Side-chain replacements in a nanobody against an Rrf2 family regulator

The target was an Rrf2 family transcriptional regulator from Phycisphaerae, possibly one domain of it: MRLGRASSYAIFATAHLAQHMNGKPIQGRDIAEACGVPAGHLLKILQQLVRAQILSSERGPAGGFLLRKGARDITLLEIVEAIDGPISGDLQLRKVADEKEPTRRRLELTCRQVANHTRDVLRKADIAQLAGLR

The starting binder was a 122-residue nanobody: QVQLVESGGGSVQAGGSLRLSCAASGSTFGIILMGWYRQAPGKQRELVAAILRNGYPGYADFVKGRFTISRDNAKNTVYLQMNSLKPEDTAVYYCKAYKLKPDDPHQVESYWGQGTQVTVSS

Predicted structure:
């Protein structure tokens, strides 16, 4: 399994905010410059994190983005799911096989277990750990 | 409307301590971040420390462990414990709060207090 590029940028941007916010908003262009990410692409990602209530923003020339909650309270799971959607074991199969078919049912159980384990690992990782903060 | 009232400023000898308080009143629901800035004569206002509603603090580099920010959510009050004070800490200290906008909770707006003077003499 591979984290998507957008999710990786979201994690790095949030960690940057945790390390460098120092109690005031940081402008999106400064976050993009610090992370080495194209400014337009990062702005979309930051807006998704605002929509998910992981970040907040202040408008105006002195404004920017800030953490909405403490870095210890921001999990990698919620960032990944805010950007890439819910991690689930759902199969993307067309309705050509009976849902009670034994092979299909066993595959669904396995995929659900993989998804649950992945979610559990990401839930236990937080931005404070990643950013080297206490 | 949010009103911020600072207190606890005054004069102290170098090496001494002071504890600043900032009480928020009015429409305080939705305040997510409160903090302290300072301004010495002829200088720009600079961040000192801030604290999120859940207690997560941030400090400017020059603080270097001398100051501690804390909050009491029941009283909508933040505190700045200032230890090992130096003459260069002399400034007017201002409280600032960021509040979620009622009509757009993805956005914040900020409010300032009137300031409290801190004077540290040699």

Numbering is sequential along each chain and follows no antibody scheme. All structures and outcomes here were computed, and none was measured.

In the starting model, the nanobody's CDR3 paired backbone to backbone with Ser57 on a target strand, and its side chains reached the target's Glu58, Arg59 and Arg68. CDR2 lay along the target's Lys69 to Asp73, which run from a loop into a helix. Binder residues Leu33, Leu47 and Ala50 gathered around the target's loop residue Gly23. Each candidate was compared with the parent sequence, meaning the best design up to that point.

Candidate 1. I'd call Y56T neutral for predicted binding. In CDR2, Tyr56 had rested on the target's Gly70 and Ala71, whereas the smaller threonine only grazed target Arg72. The ring apparently contributed little, and the parent sequence stayed.

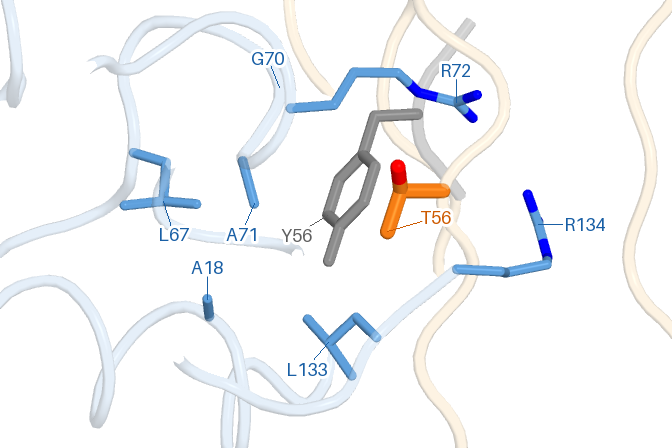
Y56T near target Gly70, Ala71 and Arg72, with the old side chain gray, the new one orange and target residues blue. Only one of the repeated predictions is pictured each time, with dashes for its possible hydrogen bonds; the text counts only contacts that most of the models share.

Candidate 2. The computed binding call for A50V was a large loss. Ala50 in CDR2 had sat against target Gly23, and the valine variant could not be placed reliably. My inference is that this spot had little room for two extra methyl groups.

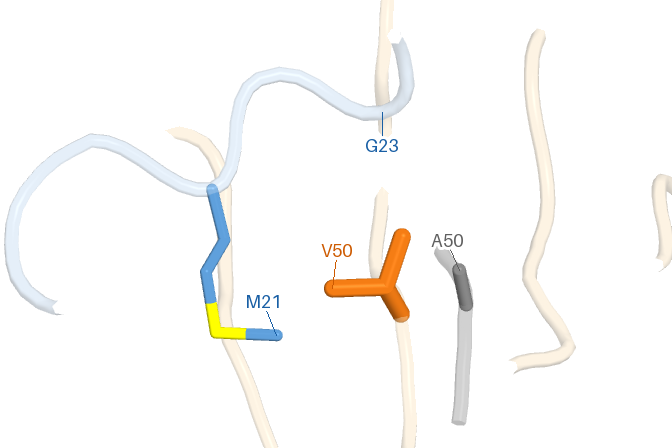
A50V beside target Met21 and Gly23.

Candidate 3. Our calculations indicated that Y98K/Q107D/S110K strongly disfavored complex formation. In CDR3, Tyr98 had contacted the target's Pro25 and Glu58, Gln107 had leaned on its Arg59, and Ser110 had hydrogen-bonded to its Glu58. The new charges looked complementary on paper, but no dependable pose emerged, and no single replacement could be blamed.

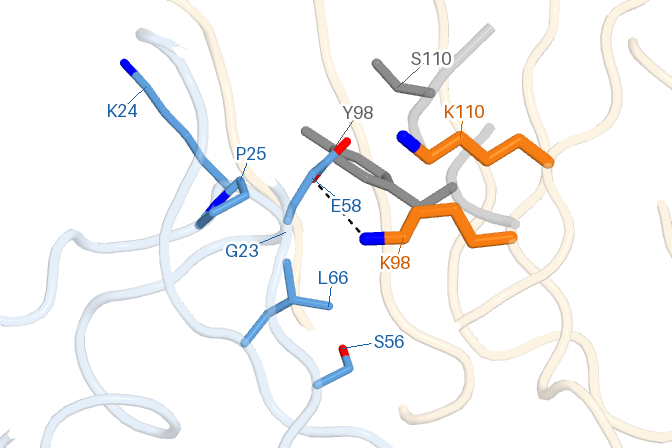
Y98K and S110K near target Pro25, Glu58 and Leu66.

Candidate 4. Predicted engagement of the target by the L52H variant intensified. Leu52 in CDR2 had touched only target Lys69, while histidine also reached Leu67 and Gly70. A flat, polar ring probably suited this stretch of strand and loop better than a branched aliphatic group. His52 was carried forward.

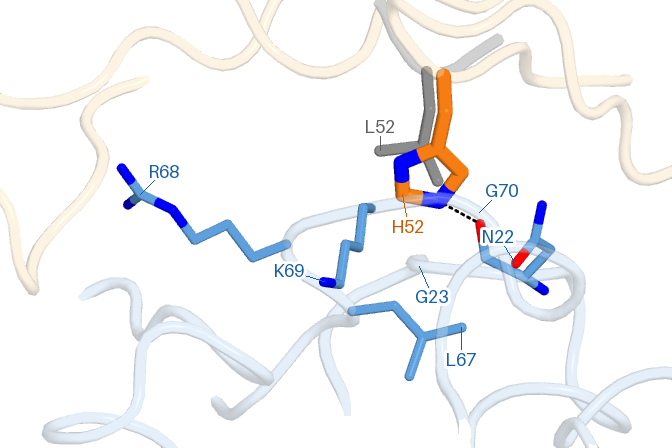
L52H against target Leu67, Lys69 and Gly70.

Candidate 5. I'd call Y98F/H106I/Q107H a heavy loser for predicted binding. Tyr98 had lain on the target's Pro25, Glu58 and Leu66. His106 had packed against the target helix at Val50 and Arg51, hydrogen-bonding to the Val50 backbone, and Gln107 had bonded to target Ser57 and Arg59. Disturbing these polar CDR3 contacts may explain why the variant found no convincing pose, but the three effects could not be separated.

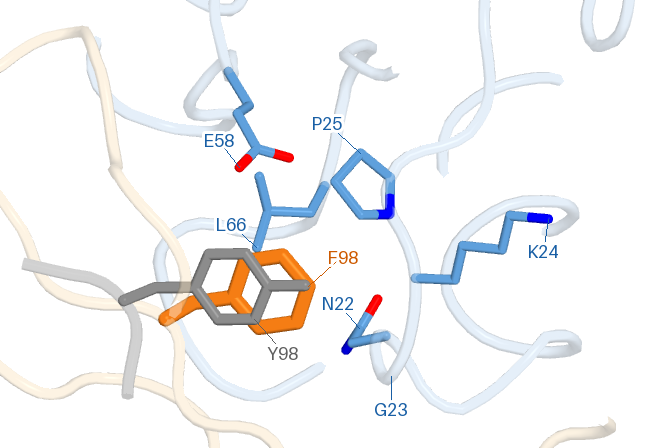
Y98F near target Pro25, Glu58 and Leu66.

Candidate 6. For L100Y, the modelled binding call was a steep loss. Leu100 in CDR3 had nestled against target Arg68. Tyrosine often stacks well on arginine, but this variant had no trustworthy placement, so the ring may have been too long for the space.

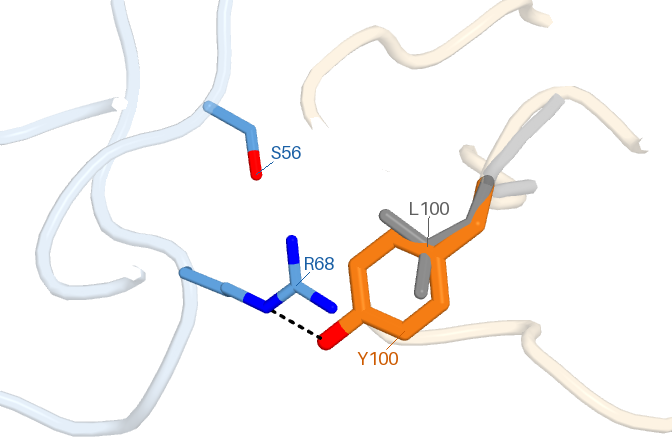
L100Y beside target Ser56 and Arg68.

Candidate 7. Our calculations indicated that N54S was neutral toward complex formation. Asn54 in CDR2 had hydrogen-bonded to target Asp73, while the shorter serine merely brushed Gly70. Other contacts shifted, including a new bond from binder Arg53 to the target's Arg68 backbone, which may have compensated. The parent sequence kept Asn54.

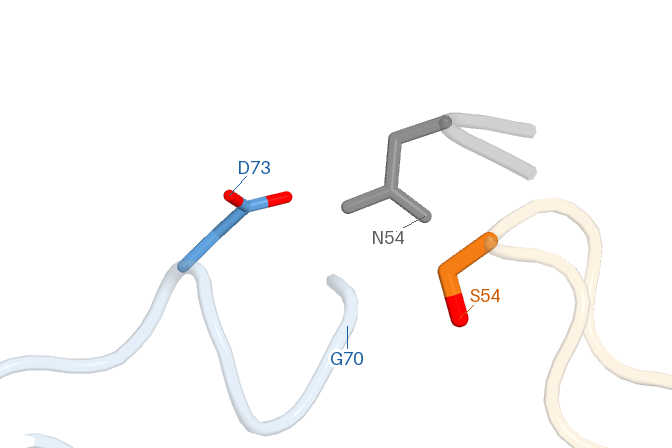
N54S near target Gly70 and Asp73.

Candidate 8. With L33I/Y56Q/S110A, predicted engagement of the target grew stronger. Ile33 in CDR1 kept leucine's contact with target Gly23 and added Leu66. Gln56 gave up tyrosine's packing on target Ala71 and Ala128 but hydrogen-bonded to both the backbone and side chain of Arg72. Ala110 lost serine's bond to target Glu58, while binder Tyr98 gained one. This comparison alone could not divide the credit, and all three replacements entered the parent sequence.

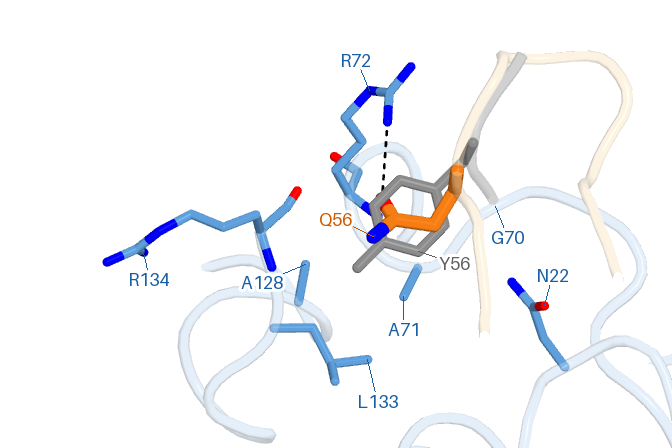
Y56Q among target Gly70, Ala71, Arg72 and Ala128.

Candidate 9. I'd call V108T a loser for computed binding. The CDR3 backbone pairing with target Ser57 survived, but the side chain's packing moved from target Glu58 to Leu66, and binder Tyr98 lost its bond to Glu58. Threonine is close to valine in shape, so I suspect the position preferred a fully nonpolar group.

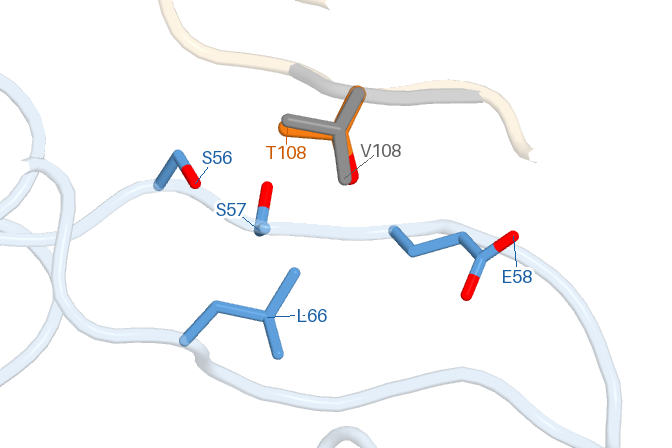
V108T beside target Ser57, Glu58 and Leu66.

Candidate 10. The predicted binding call for G55F/Y59S/V108I was a large loss. In CDR2, Gly55 and Tyr59 had been only lightly in touch with the target's Arg72 and Met21, respectively, while Val108 had paired with the target strand. No reliable complex was obtained. Replacing a glycine could have strained the loop, or isoleucine could have crowded the strand, but neither was tested alone.

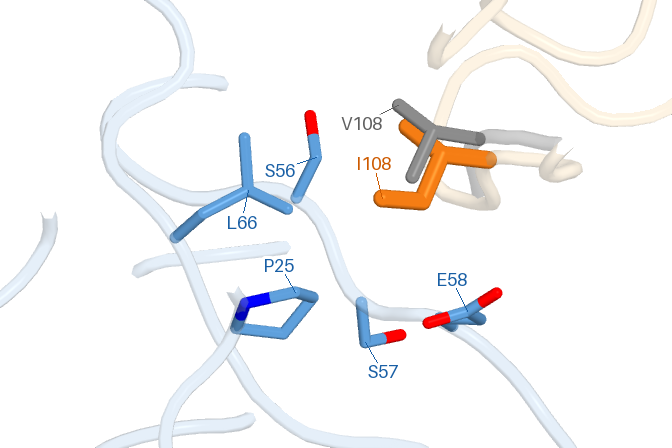
V108I near target Ser57, Glu58 and Leu66.

Candidate 11. Our calculations indicated that A50S/Q56L/Y98R strongly disfavored the complex. Ser50 and Arg98 each gained a hydrogen bond to the target's Gly23 backbone, and Arg98 formed a salt bridge with Glu58 where tyrosine had made a hydrogen bond. Leu56 packed on target Arg72 and Leu133 but could not make glutamine's bonds to Arg72. The new polar contacts evidently did not offset the costs, though the contacts left the size of the drop unexplained.

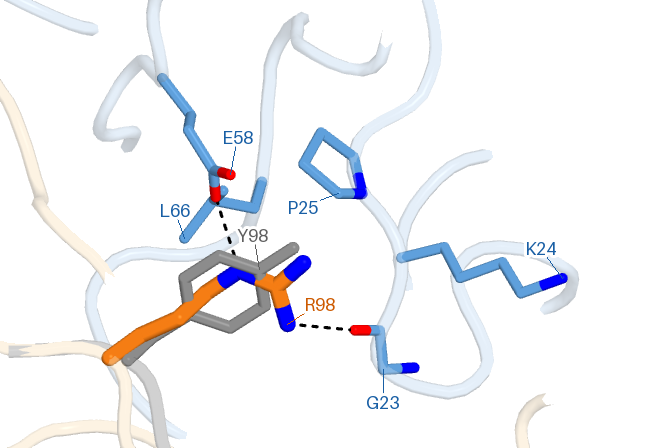
Y98R among target Gly23, Pro25, Glu58 and Leu66.

Candidate 12. Modelled engagement of the target by the I32Y variant waned sharply. Ile32 in CDR1 had packed against target Arg68, as Leu100 did. With tyrosine there, the binder had no credible pose, suggesting another spot too tight for a ring.

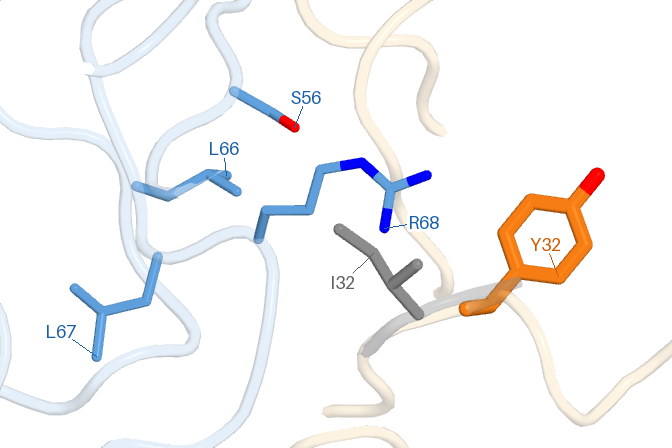
I32Y, laid onto the parent sequence's pose, near target Leu66 and Arg68.

Candidate 13. I'd call H52Y a winner for predicted binding. Histidine had contacted target Asn22, bonding to its backbone, along with Leu67, Lys69 and Gly70. Tyrosine kept the last three, reached Met21 and hydrogen-bonded to the Leu67 backbone, while binder Tyr59 picked up a bond to Asn22. The longer ring seemed to bridge the two target segments well, and Tyr52 joined the parent sequence.

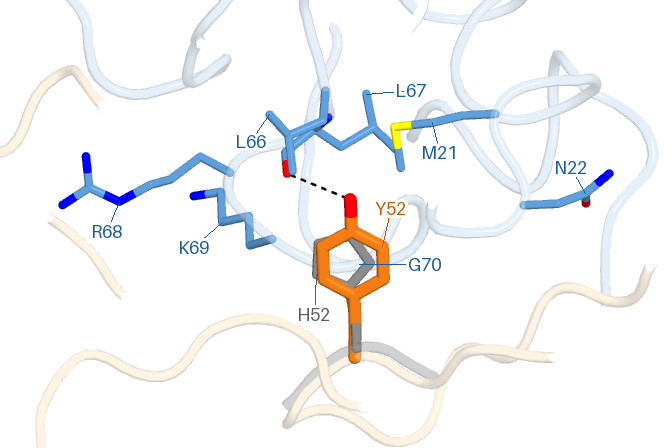
H52Y among target Met21, Asn22, Leu67, Lys69 and Gly70.

Candidate 14. The computed binding call for A110S was no change. Serine restored the hydrogen bond to target Glu58 that alanine could not make, but binder Tyr98 lost its own bond to that residue. This looked like a swap of partners with no net benefit, and Ala110 stayed.

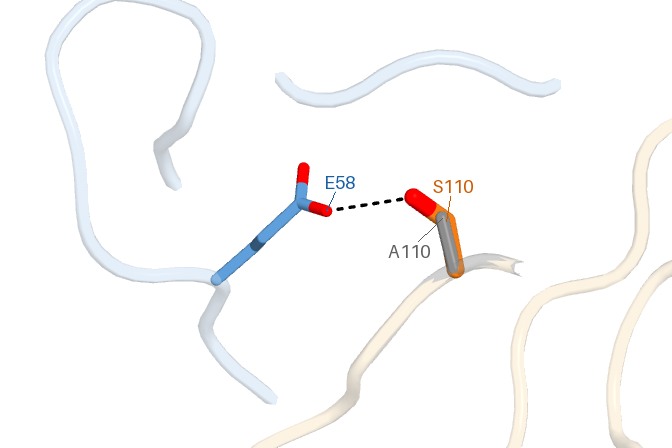
A110S beside target Glu58.

Candidate 15. Our calculations indicated that Q56Y disfavored complex formation. Tyrosine spread over the target's Gly70, Ala71, Ala128 and Leu133 but forfeited both of glutamine's bonds to Arg72. This single reversion suggested that Gln56 had contributed to candidate 8's gain, and that its hydrogen bonds were worth more than broader packing.

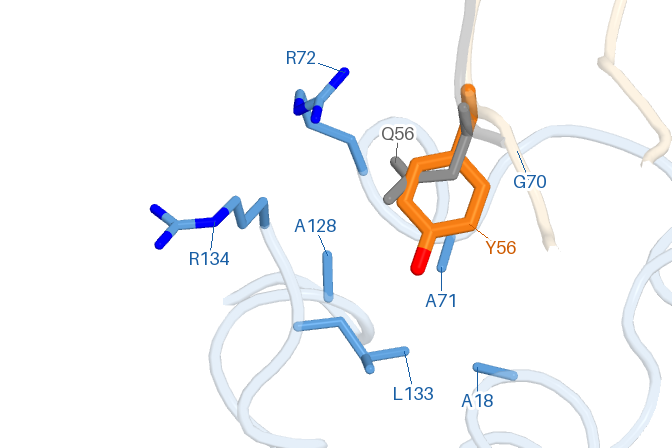
Q56Y near target Gly70, Arg72, Ala128 and Leu133.

Candidate 16. Predicted engagement by the I32F variant fell off steeply. Isoleucine had again been resting on target Arg68, and the phenylalanine variant could not be positioned with any certainty. Since tyrosine had done the same, ring bulk was a likelier cause than the hydroxyl.

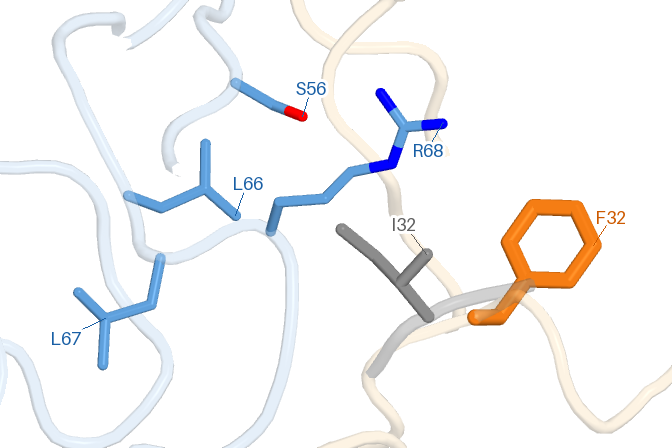
I32F, laid onto the parent sequence's pose, near target Leu66 and Arg68.

Candidate 17. I'd call I33L/N54S/A110S neutral for modelled binding. Leu33 touched target Gly23 instead of Leu66, Ser54 lost asparagine's bonds to target Arg72 and Asp73, and Ser110 again displaced Tyr98 as the partner of target Glu58. Together with candidates 7 and 14, this suggested that these positions tolerated conservative replacements. The parent sequence was retained.

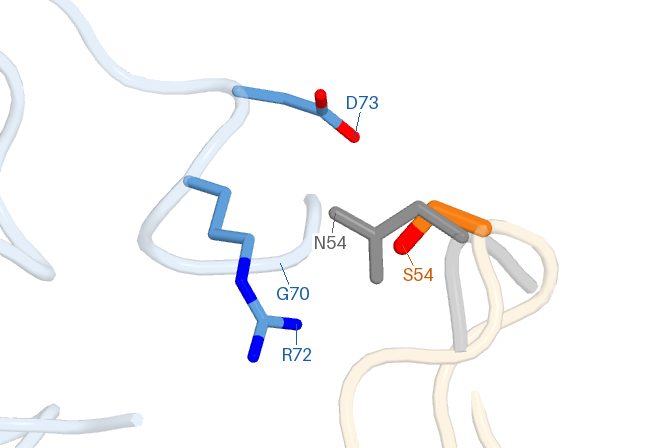
N54S near target Gly70, Arg72 and Asp73.

Candidate 18. The predicted binding call for Y52V was a large loss. Valine held on to target Lys69 alone, losing tyrosine's contacts with Met21, Leu67 and Gly70. Nearby, binder Gln56 lost its bond to the target's Arg72 backbone. A short, branched side chain apparently could not span this surface.

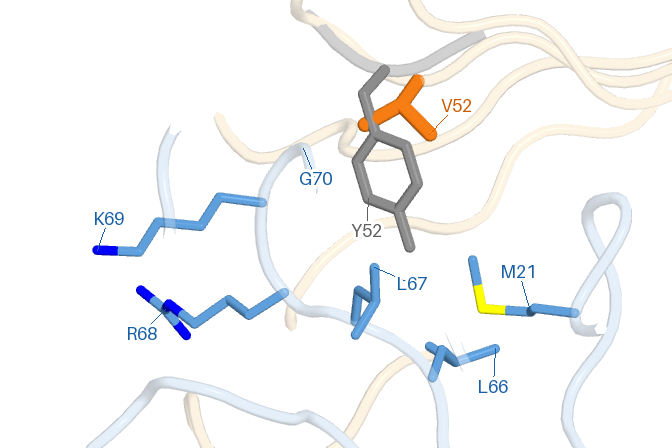
Y52V near target Met21, Leu67, Lys69 and Gly70.

The best design overall was candidate 13, carrying L33I/L52Y/Y56Q/S110A relative to the start. Its modelled interface was confident, and its predicted binding was far better than the starting nanobody's: QVQLVESGGGSVQAGGSLRLSCAASGSTFGIIIMGWYRQAPGKQRELVAAIYRNGQPGYADFVKGRFTISRDNAKNTVYLQMNSLKPEDTAVYYCKAYKLKPDDPHQVEAYWGQGTQVTVSS

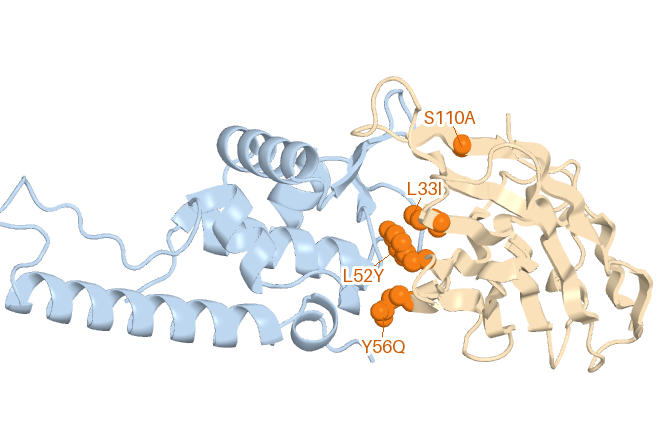
The whole final complex, with the target pale blue, the binder pale orange and side chains that differ from the start as orange spheres.

For this target, the predictions favored two features in CDR2. Binder position 52 did best with a long aromatic able to hydrogen-bond, covering the target's Met21, Leu67, Lys69 and Gly70. Position 56 did best with glutamine, whose amide could engage target Arg72.

In CDR3, the models favored keeping the backbone pairing of His106 and Val108 with target Ser57, with nonpolar valine at 108. Tyr98, over the target's Pro25, Glu58 and Leu66, also looked worth keeping, although it was only ever replaced in combination, as were His106 and Gln107. Binder positions 33, 54 and 110 allowed modest variation.

The predictions argued against rings at binder positions 32 and 100, where aliphatic side chains flanked target Arg68, and against valine at either 50 or 52. Designs that introduced charges opposite target Glu58 and Arg59 also fared badly in the calculations, though always with several replacements at once.